Substitutions in an antibody Fv against the toxin RelE

The target is the bacterial addiction module toxin RelE: MPKWEQAKVYNSFRLLAEFGTLLGMPHARHIQGKLWELRPGGVRLLYFTFENSQFVILHGFRKQTNQTPRLEIEIALRRVQELEET

The starting Fv, numbered sequentially along each chain, is: VH: QVQLVQSGAEVKKPGASVKVSCKASGYTFTNYIINWVRQATGQGLEWMGGMAVNSGNTGYAQKFQGRVTMTTNTAISTAYMELSSLRSEDTAVYYCVRSSNIVIYGYGPPILDPWGQGTLVTVSS VL: QSVLTQPPSASGTPGQRVTISCSGSSSDFGRYYISWYQQLPGTAPKLLIYSNNKRPSGVPDRFSGSKSGTSASLAIGGLQSEDEADYYCAAPKIGRTIYIVFGGGTRLTVL

The two are predicted to dock like this:
């Protein structure tokens, strides 16, 4: 990952840490349930909110369309199930 | 410089309570978790709990649930840990330590950095 | 206590290489990277290795970390007398909140 993209990702993490679930567009978007999406540049990071102010970054992908592909959501949801069960 | 400075040593009797303070400087206090970790003499590190400063949400290790209370005063960037019903087994050095409230699946854990200098709490009968 | 297992002690002579293991017993261990902490006698722990194998600024390159499956290792090359310390691995555990789990610690003696 290029250094300029790393910087955008780190800035998104700082915003998430500061604003939590209040963080919205253009920086974050709600997907479904407790699943959200950070939007640093051309990268998308799916995250799960945990106990209102703790966050797990579940999955990353590059933006190809305006909508989050179902496959990417399924990967993130599977990872949540793994963390919650076994 | 990012720094956590703790209150001084305490001597307590069994059954009493102790409240240890941890003053943060050099960073945005509300963006992080403050964890408390203790270490009895000659023993390992034992995580007691942590508090997400922004929300006030706490997570306590089961061993301390019901005896520990973690609070903050954000106006002075200070975290507190209170342990009640003290026993001789609670004699330990108590550390505060900062961590991120973000965990990355498949990457690293919350980094525990920096640590406070430690506060010795002695519970003597 | 913790699901992270470390040998209680390790030893070596100056100039040699020593390794300290950290093994997990739960399925979530393999999903998370490990951090390592050095505690010199009478001092607070200090971050030594994060993300399994990364060194913060100021940590000599003779300290290295690795992770494979449910096991992680801290290696100390070119052993020096000042490396005599306790070493702890740590990992997050995800439950209703984010918990921190420490290994039991390894006391390193430099002979």
């Amino acid at each position: 990952m290029p250094k300029w993209e790393q910087a955008k990702v780190y800035n998104s993490f700082r915003l998430l840490a500061e604003f939590g679930t209040l963080l919205g567009m253009p920086h974050a978007r709600h997907i479904q349930g407790k699943l959200w999406e950070l939007r640093p540049g051309g990268v998308r990071l799916l995250y799960f909110t945990f106990e209102n102010s703790q966050f797990v970054i579940l999955h990353g992908f590059r933006k190809q369309t305006n909508q989050t592909p179902r496959l990417e959501i399924e990967i993130a949801l599977r990872r949540v199930q793994e963390l919650e069960e076994t | 410089q990012v720094q956590l400075v703790q209150s001084g040593a305490e001597v307590k009797k069994p059954g009493a309570s102790v409240k240890v303070s941890c003053k943060a400087s050099g960073y945005t206090f509300t963006n992080y978790i403050i964890n408390w970790v203790r270490q009895a003499t000659g023993q390992g590190l034992e995580w007691m709990g942590g508090m997400a400063v922004n929300s006030g949400n706490t997570g306590y290790a089961q061993k301390f649930q019901g005896r520990v209370t973690m609070t903050t005063n954000t106006a002075i960037s200070t975290a507190y840990m209170e342990l009640s019903s003290l026993r001789s087994e609670d004699t330990a050095v108590y550390y505060c330590v900062r961590s991120s409230n973000i965990v990355i699946y498949g990457y690293g854990p919350p980094i525990l950095d920096p640590w406070g200098q430690g506060t010795l709490v002695t519970v003597s009968s | 206590q913790s699901v992270l297992t470390q040998p209680p002690s390790a030893s070596g002579t100056p100039g040699q290489r020593v390794t300290i293991s950290c093994s997990g017993s739960s399925s979530d261990f393999g999903r998370y990277y490990i951090s390592w902490y050095q505690q010199l006698p009478g001092t607070a722990p200090k971050l030594l290795i994060y993300s399994n194998n990364k060194r913060p600024s100021g940590v000599p390159d003779r300290f290295s970390g690795s992770k494979s499956g449910t096991s992680a290792s801290l290696a100390i090359g070119g052993l020096q007398s000042e490396d005599e310390a306790d070493y702890y691995c740590a990992a997050p555990k995800i439950g209703r909140t984010i918990y921190i789990v420490f290994g039991g610690g390894t006391r390193l003696t430099v002979l």

All structures and binding effects here come from computed models of the complex, and none is measured.

1. Heavy N57 hydrogen-bonds to the target's E51 backbone, and heavy N101 touches target A17 and pairs backbones with F55. Heavy Y105 pairs with target I57, rests against L58, R79 and L83, and hydrogen-bonds to E82. Would ordering heavy N57F, N101L and Y105Q give a better binder? No, a worse one is predicted. No reliable pose emerges, so the new contacts are unknown. Losing the tyrosine's broad ring is a plausible cause, but the substitutions cannot be separated.

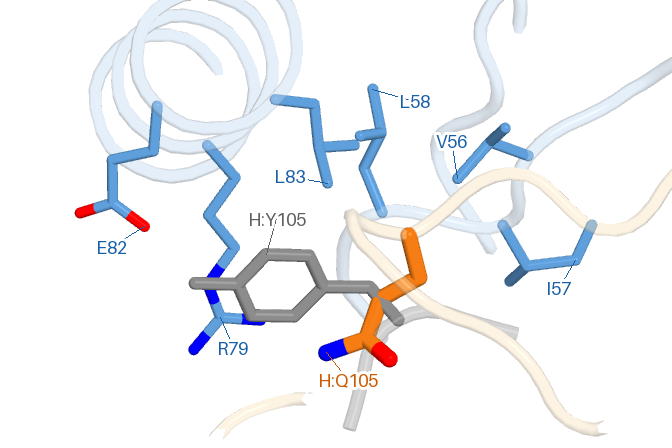
Heavy Y105Q, laid onto the earlier pose, near target I57, L58, R79, E82 and L83, with the old side chain gray, the new one orange and target residues blue. Each close-up shows one of several predicted models, with close polar atoms joined by dashes; the text follows the consensus of the predictions, so the two can differ.

2. Light I98 lies against the target's Q54. Is it correct to say that light I98H outperforms the running best? Incorrect; predicted performance is on par. Histidine keeps the contact, although heavy I33 loses its own with Q54. This polar neighbor apparently accepts either side chain.

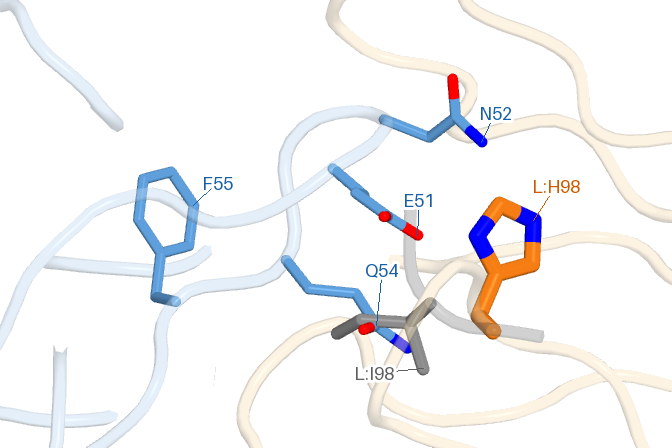
Light I98H near target E51, N52, Q54 and F55.

3. Light G95, in CDR-L3, only grazes the target's F50. Can light G95S be ordered without worrying about losing binding? Yes, predicted binding improves greatly, and this variant becomes the running best. Serine merely brushes target F50 and Q54, and some contacts elsewhere disappear, so contacts do not explain the gain. Replacing a flexible glycine may steady the loop while adding little bulk.

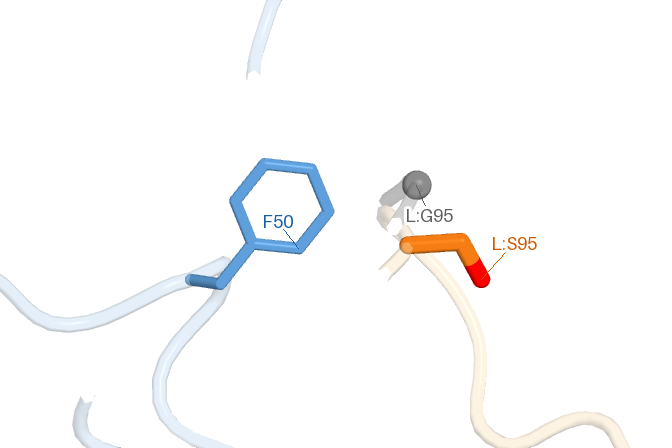
Light G95S beside target F50.

4. In CDR-H3, heavy N101 touches target A17 and pairs backbones with F55, while heavy V103 pairs with target F55 and I57. Were the binder to carry heavy N101P and V103I, how would it fare? It is predicted to beat the running best, and both substitutions are kept. The backbone bonds survive, heavy I103 reaches target Q54 and V56, and light R96 gains a backbone bond with target E51. Proline may stiffen the loop while isoleucine covers more of the target's strand, though neither is tested alone.

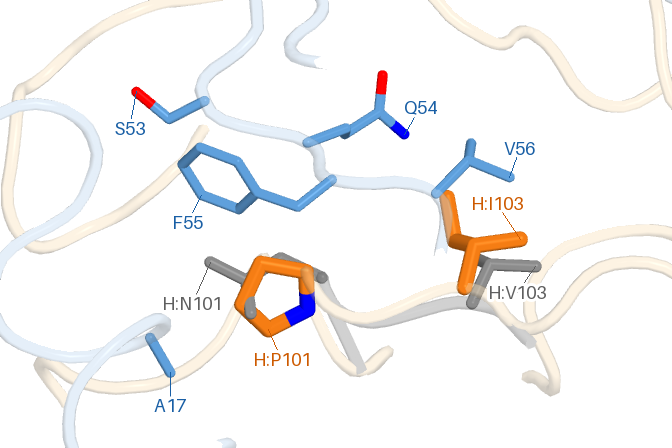
Heavy N101P and V103I with target A17, S53, Q54, F55 and V56.

5. Heavy I111, heavy L112 and light P92 make no lasting contact with the target. Suppose heavy I111P, heavy L112P and light P92L were introduced: what would happen to binding? It is predicted to improve, and all three join the running best. The new residues also stay off the target, but contacts rearrange. Among the gains, heavy A52 meets target S53, light R31 meets target T86, and the light S95 backbone bonds to target Q54. The benefit is presumably indirect, through loop shape.

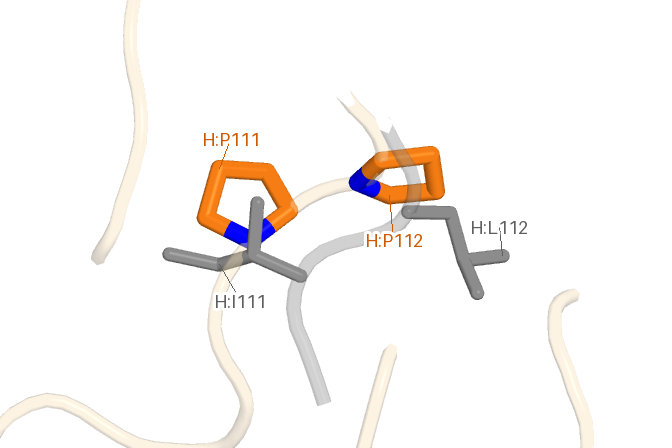
Heavy I111P and L112P, with no target residue close enough to draw.

6. Heavy S55 hydrogen-bonds to target S53, and light R31 leans on target T86. How is binding affected by heavy S55A with light R31Y? Hardly at all in the prediction, so the running best stands. Alanine touches S53 without the bond, and tyrosine still meets T86. Neither the hydroxyl nor the charge seems essential.

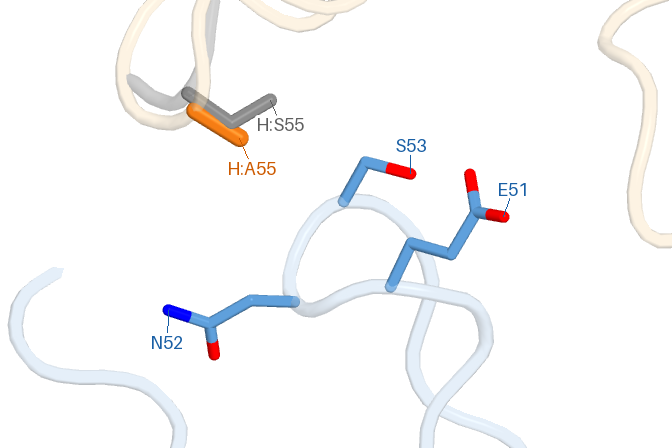
Heavy S55A near target E51, N52 and S53.

7. Heavy N57 bonds to target S53 and the E51 backbone, heavy I104 touches target I57, and light I98 skims target Q54. Would ordering heavy N57S, heavy I104M and light I98F give a better binder? No, an equivalent one is predicted, and none is kept. Serine gives up the hydrogen bonds, while methionine adds target F13 and phenylalanine settles against Q54. Extra packing may offset the lost polar contacts.

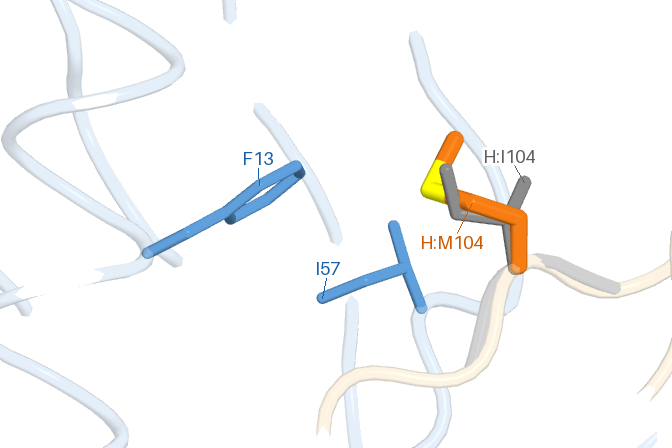
Heavy I104M with target F13 and I57.

8. Heavy P110, in CDR-H3, has no persistent target contact. Is it correct to say that heavy P110G outperforms the running best? Incorrect; the two are predicted to be level. Glycine also stays clear of the target, and small gains elsewhere, such as heavy I104 meeting target F13, bring no advantage. This proline's rigidity appears dispensable.

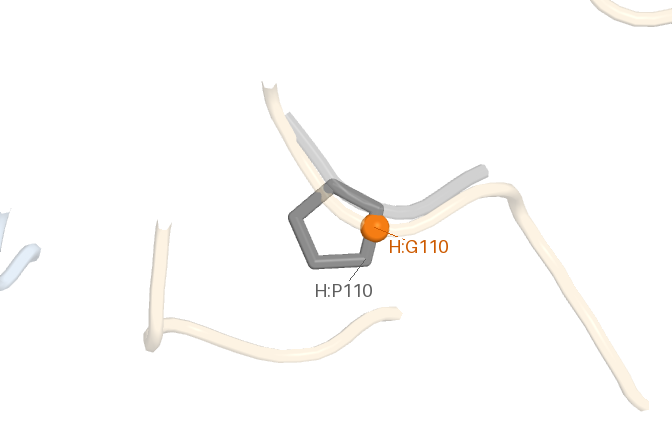
Heavy P110G, with no target residue within drawing range.

9. Heavy S55, in CDR-H2, hydrogen-bonds to target S53. Can heavy S55Q be ordered without worrying about losing binding? Yes, predicted binding holds steady, leaving the running best unchanged. The longer glutamine bonds to the target's N52 backbone instead, while heavy N54 and N57 lose bonds to target A17 and S53, respectively. The polar contacts here look interchangeable.

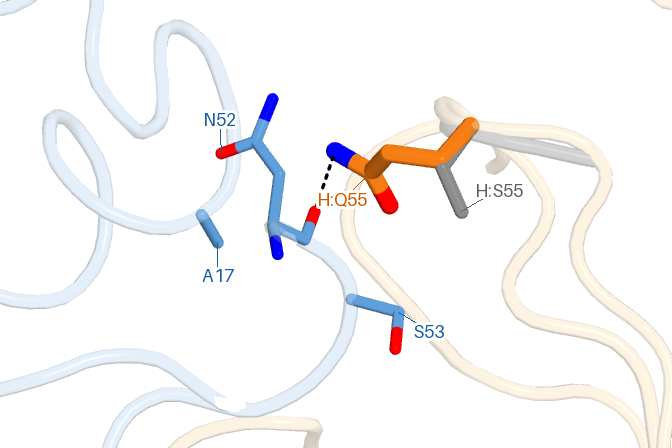
Heavy S55Q near target A17, N52 and S53.

10. Heavy N54 bonds to the backbone of target A17 and E18. Heavy I102 nestles among target F13, L16, F55 and I57, and heavy I103 lies along the target's strand from Q54 to I57. Were the binder to carry heavy N54S, I102W and I103Y, how would it fare? Far worse than the running best, the model predicts. The pose moves, serine loses the backbone bonds, and tryptophan trades F13 and L16 for target L23 and Y47. Tyrosine keeps the strand pairing and bonds to Q54. Tryptophan may be too large for the site, though its effect is not isolated.

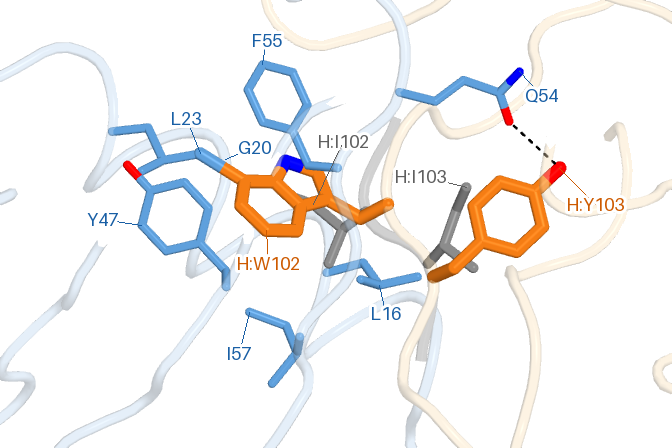
Heavy I102W and I103Y, with the old binder laid onto the new pose, among target L16, L23, Y47, Q54, F55 and I57.

11. Light I94 touches target F50, V56 and L83, and the light S95 backbone bonds to target Q54. Light R96 lies against target F50 and forms a salt bridge with E51, close to the like-charged K34. Suppose light I94L, S95Q and R96W were introduced: what would happen to binding? It is predicted to weaken sharply. Leucine keeps only L83, glutamine makes glancing contacts, and tryptophan finds no stable partner. CDR-L3 probably suffers from losing hydrophobic fit and charge pairing together.

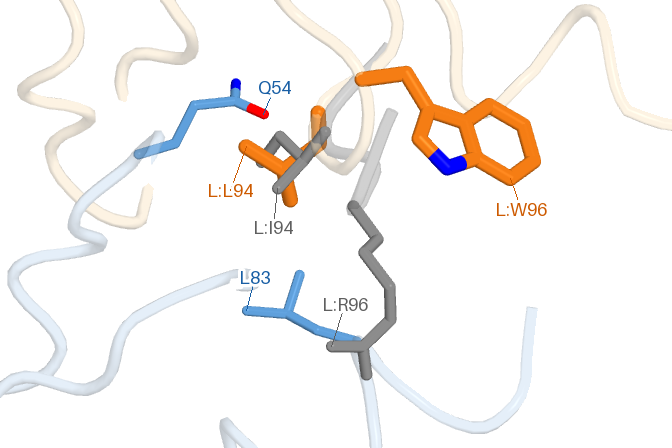
Light R96W and I94L, with the old binder laid onto the new pose, near target Q54 and L83.

12. Heavy N54 bonds to the backbone of target A17 and E18, and light R96 pairs with target E51. How is binding affected by heavy N54D with light R96V? Very negatively, according to the prediction. Aspartate touches E18 without those bonds, and valine only brushes target Q54. Aspartate cannot donate to backbone carbonyls and sits beside another acid, while valine cannot form the salt bridge; either could account for the drop.

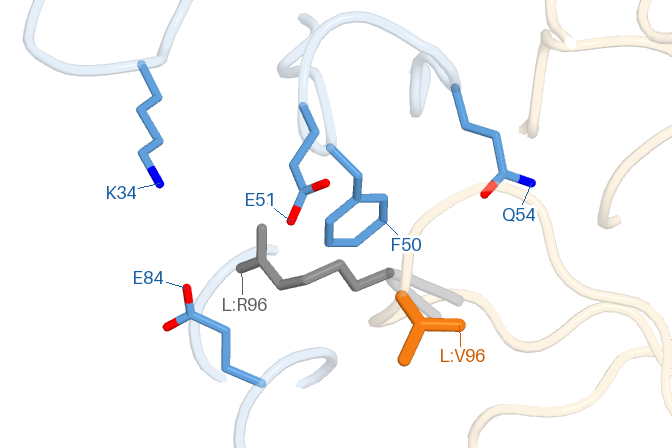
Light R96V with target K34, F50, E51, Q54 and E84.

13. Heavy I102 sits where the target's helix residues F13 and L16 meet its strand residues F55 and I57. Would ordering heavy I102K give a better binder? No, a much worse one is predicted. Lysine keeps F13 and F55 but loses L16 and I57, and heavy Y105 parts from target L83. A charged, flexible side chain probably fills this hydrophobic pocket poorly and is costly to bury.

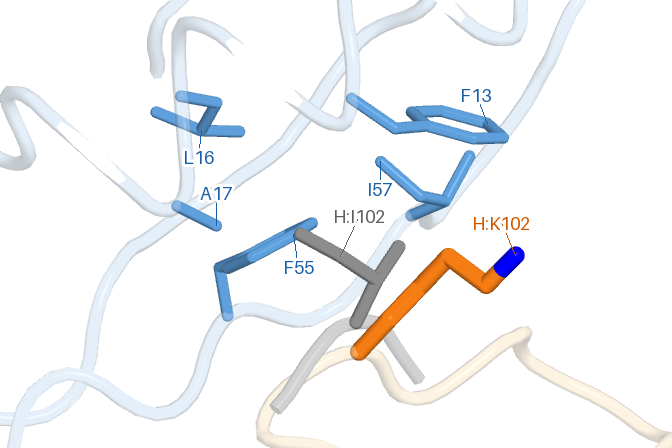
Heavy I102K among target F13, L16, A17, F55 and I57.

14. Heavy N57 bonds to target E51 and S53, light R96 meets target F50 and E51, and light I98 grazes target Q54. Is it correct to say that heavy N57V with light R96Y and I98L outperforms the running best? Incorrect; it is predicted to underperform. Valine touches S53 and leucine touches Q54, while tyrosine keeps F50 and hydrogen-bonds to target K34 and E84. Since heavy 57 and light 98 tolerate change in variant 7, the missing salt bridge is the likelier cause, perhaps softened by tyrosine's new bonds.

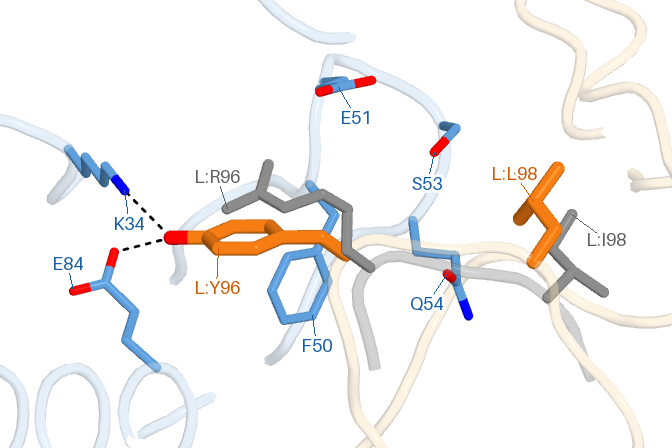
Light R96Y and I98L with target K34, F50, E51, Q54 and E84.

15. Light R31 rests on target T86, and the light S95 backbone bonds to target Q54. Can light R31G with S95D be ordered without worrying about losing binding? No, predicted binding drops steeply. Glycine loses touch with the target, aspartate only skims target F50, and light R96 lies less closely against target E51. An acid near F50 and E51 may be unwelcome, though the glycine could contribute too.

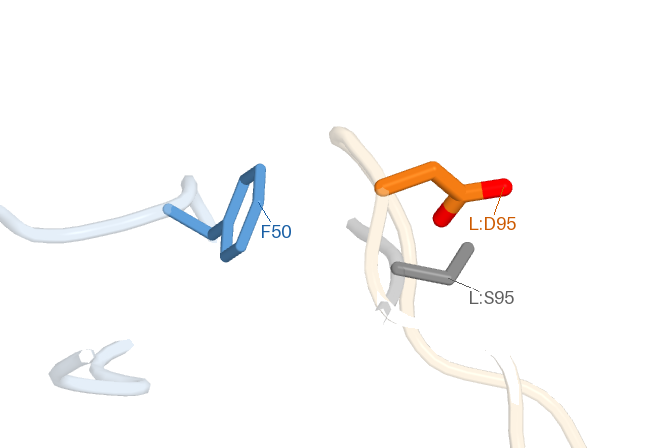
Light S95D beside target F50.

16. Heavy I102 contacts target F13, L16, F55 and I57. Were the binder to carry heavy I102Y, how would it fare against the running best? Far worse, by the prediction. Tyrosine bonds to the F13 backbone and touches F13, A17 and F55 on the target, but like lysine it misses L16 and I57. The pocket seems to need a compact, branched shape, and a hydrogen bond does not compensate.

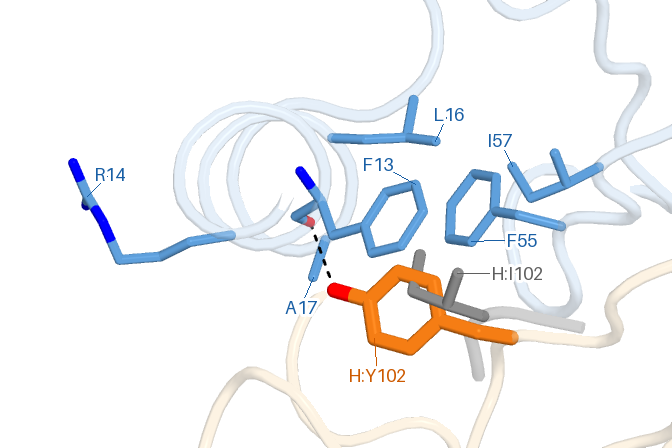
Heavy I102Y among target F13, L16, A17, F55 and I57.

17. Heavy I102 occupies that same pocket, and light S95 bonds through its backbone to target Q54. Suppose heavy I102N and light S95F were introduced: what would happen to binding? It is predicted to fall greatly. The binder shifts, asparagine retains only target F55, and phenylalanine spreads over target F50, V56 and L83, the patch light I94 covers in the running best. An underfilled pocket and a crowded CDR-L3 are both plausible causes.

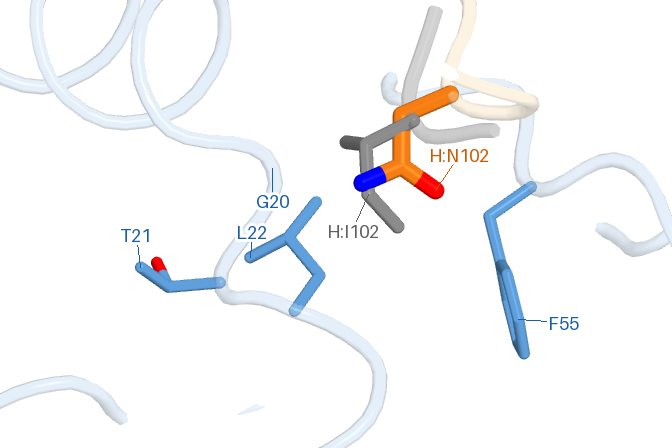
Heavy I102N, with the old binder laid onto the new pose, near target G20, T21, L22 and F55.

18. Heavy S55 offers its hydroxyl to target S53. How is binding affected by heavy S55N? It isn't, really, in the prediction, and the running best stays. Asparagine bonds to S53 and to the backbone of target E51 and N52, but heavy N54 swaps target A17 and E18 for N52. As with glutamine, bonds seem to be redistributed without net benefit.

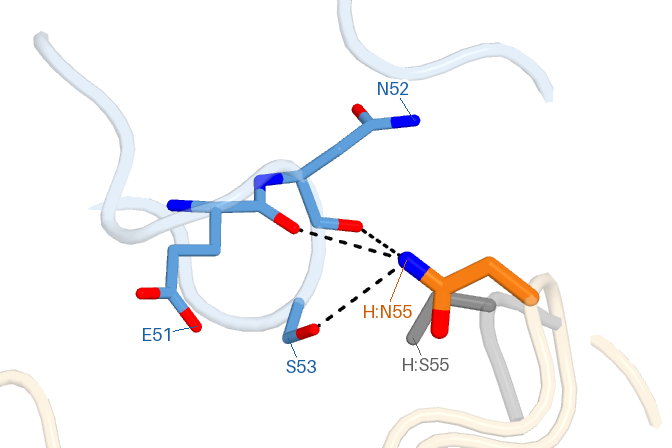
Heavy S55N near target E51, N52 and S53.

The best design overall is variant 5, which carries heavy N101P, V103I, I111P and L112P with light P92L and G95S. Its modelled interface is confident, and it is predicted to bind far better than the start. Its sequence is: VH: QVQLVQSGAEVKKPGASVKVSCKASGYTFTNYIINWVRQATGQGLEWMGGMAVNSGNTGYAQKFQGRVTMTTNTAISTAYMELSSLRSEDTAVYYCVRSSPIIIYGYGPPPPDPWGQGTLVTVSS VL: QSVLTQPPSASGTPGQRVTISCSGSSSDFGRYYISWYQQLPGTAPKLLIYSNNKRPSGVPDRFSGSKSGTSASLAIGGLQSEDEADYYCAALKISRTIYIVFGGGTRLTVL

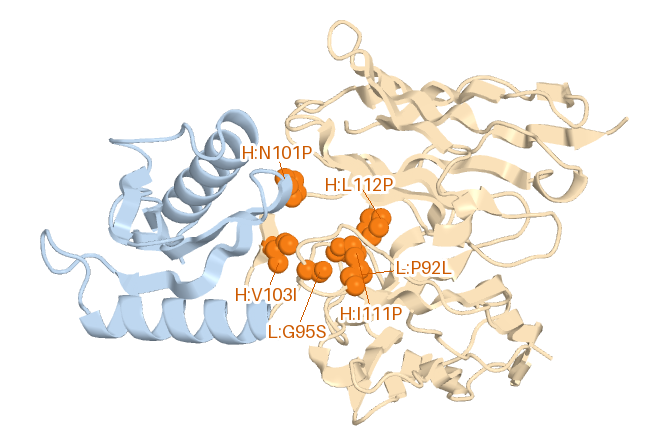
The whole final complex, with the target pale blue, the binder pale orange and side chains that differ from the start as orange spheres.

The predictions favor a CDR-H3 that pairs with the target's strand at F55 and I57 through the backbone of heavy 101, 103 and 105. Proline and isoleucine suit heavy 101 and 103, and tyrosine at heavy 105 spans target L58, R79, E82 and L83. The clearest preference is for isoleucine at heavy 102, in the pocket of target F13, L16, F55 and I57. Lysine and tyrosine each sharply lower predicted binding there, and variants containing tryptophan or asparagine do too.

In CDR-L3, the models favor isoleucine at light 94 against target F50, V56 and L83, a small serine at light 95, and arginine at light 96 opposite target E51. They also favor heavy N54 as a hydrogen-bond partner for the target's helix backbone. Apart from serine's advantage over glycine, these preferences rest on combined substitutions. Heavy 55, 57, 104 and 110 and light 31 and 98 tolerate some change without predicted gain, while residues off the interface may help by shaping the loops. The predictions argue against charge or aromatic bulk at heavy 102 and, less certainly, against acids at heavy 54 or light 95, large residues at light 95, and giving up the light R96 salt bridge.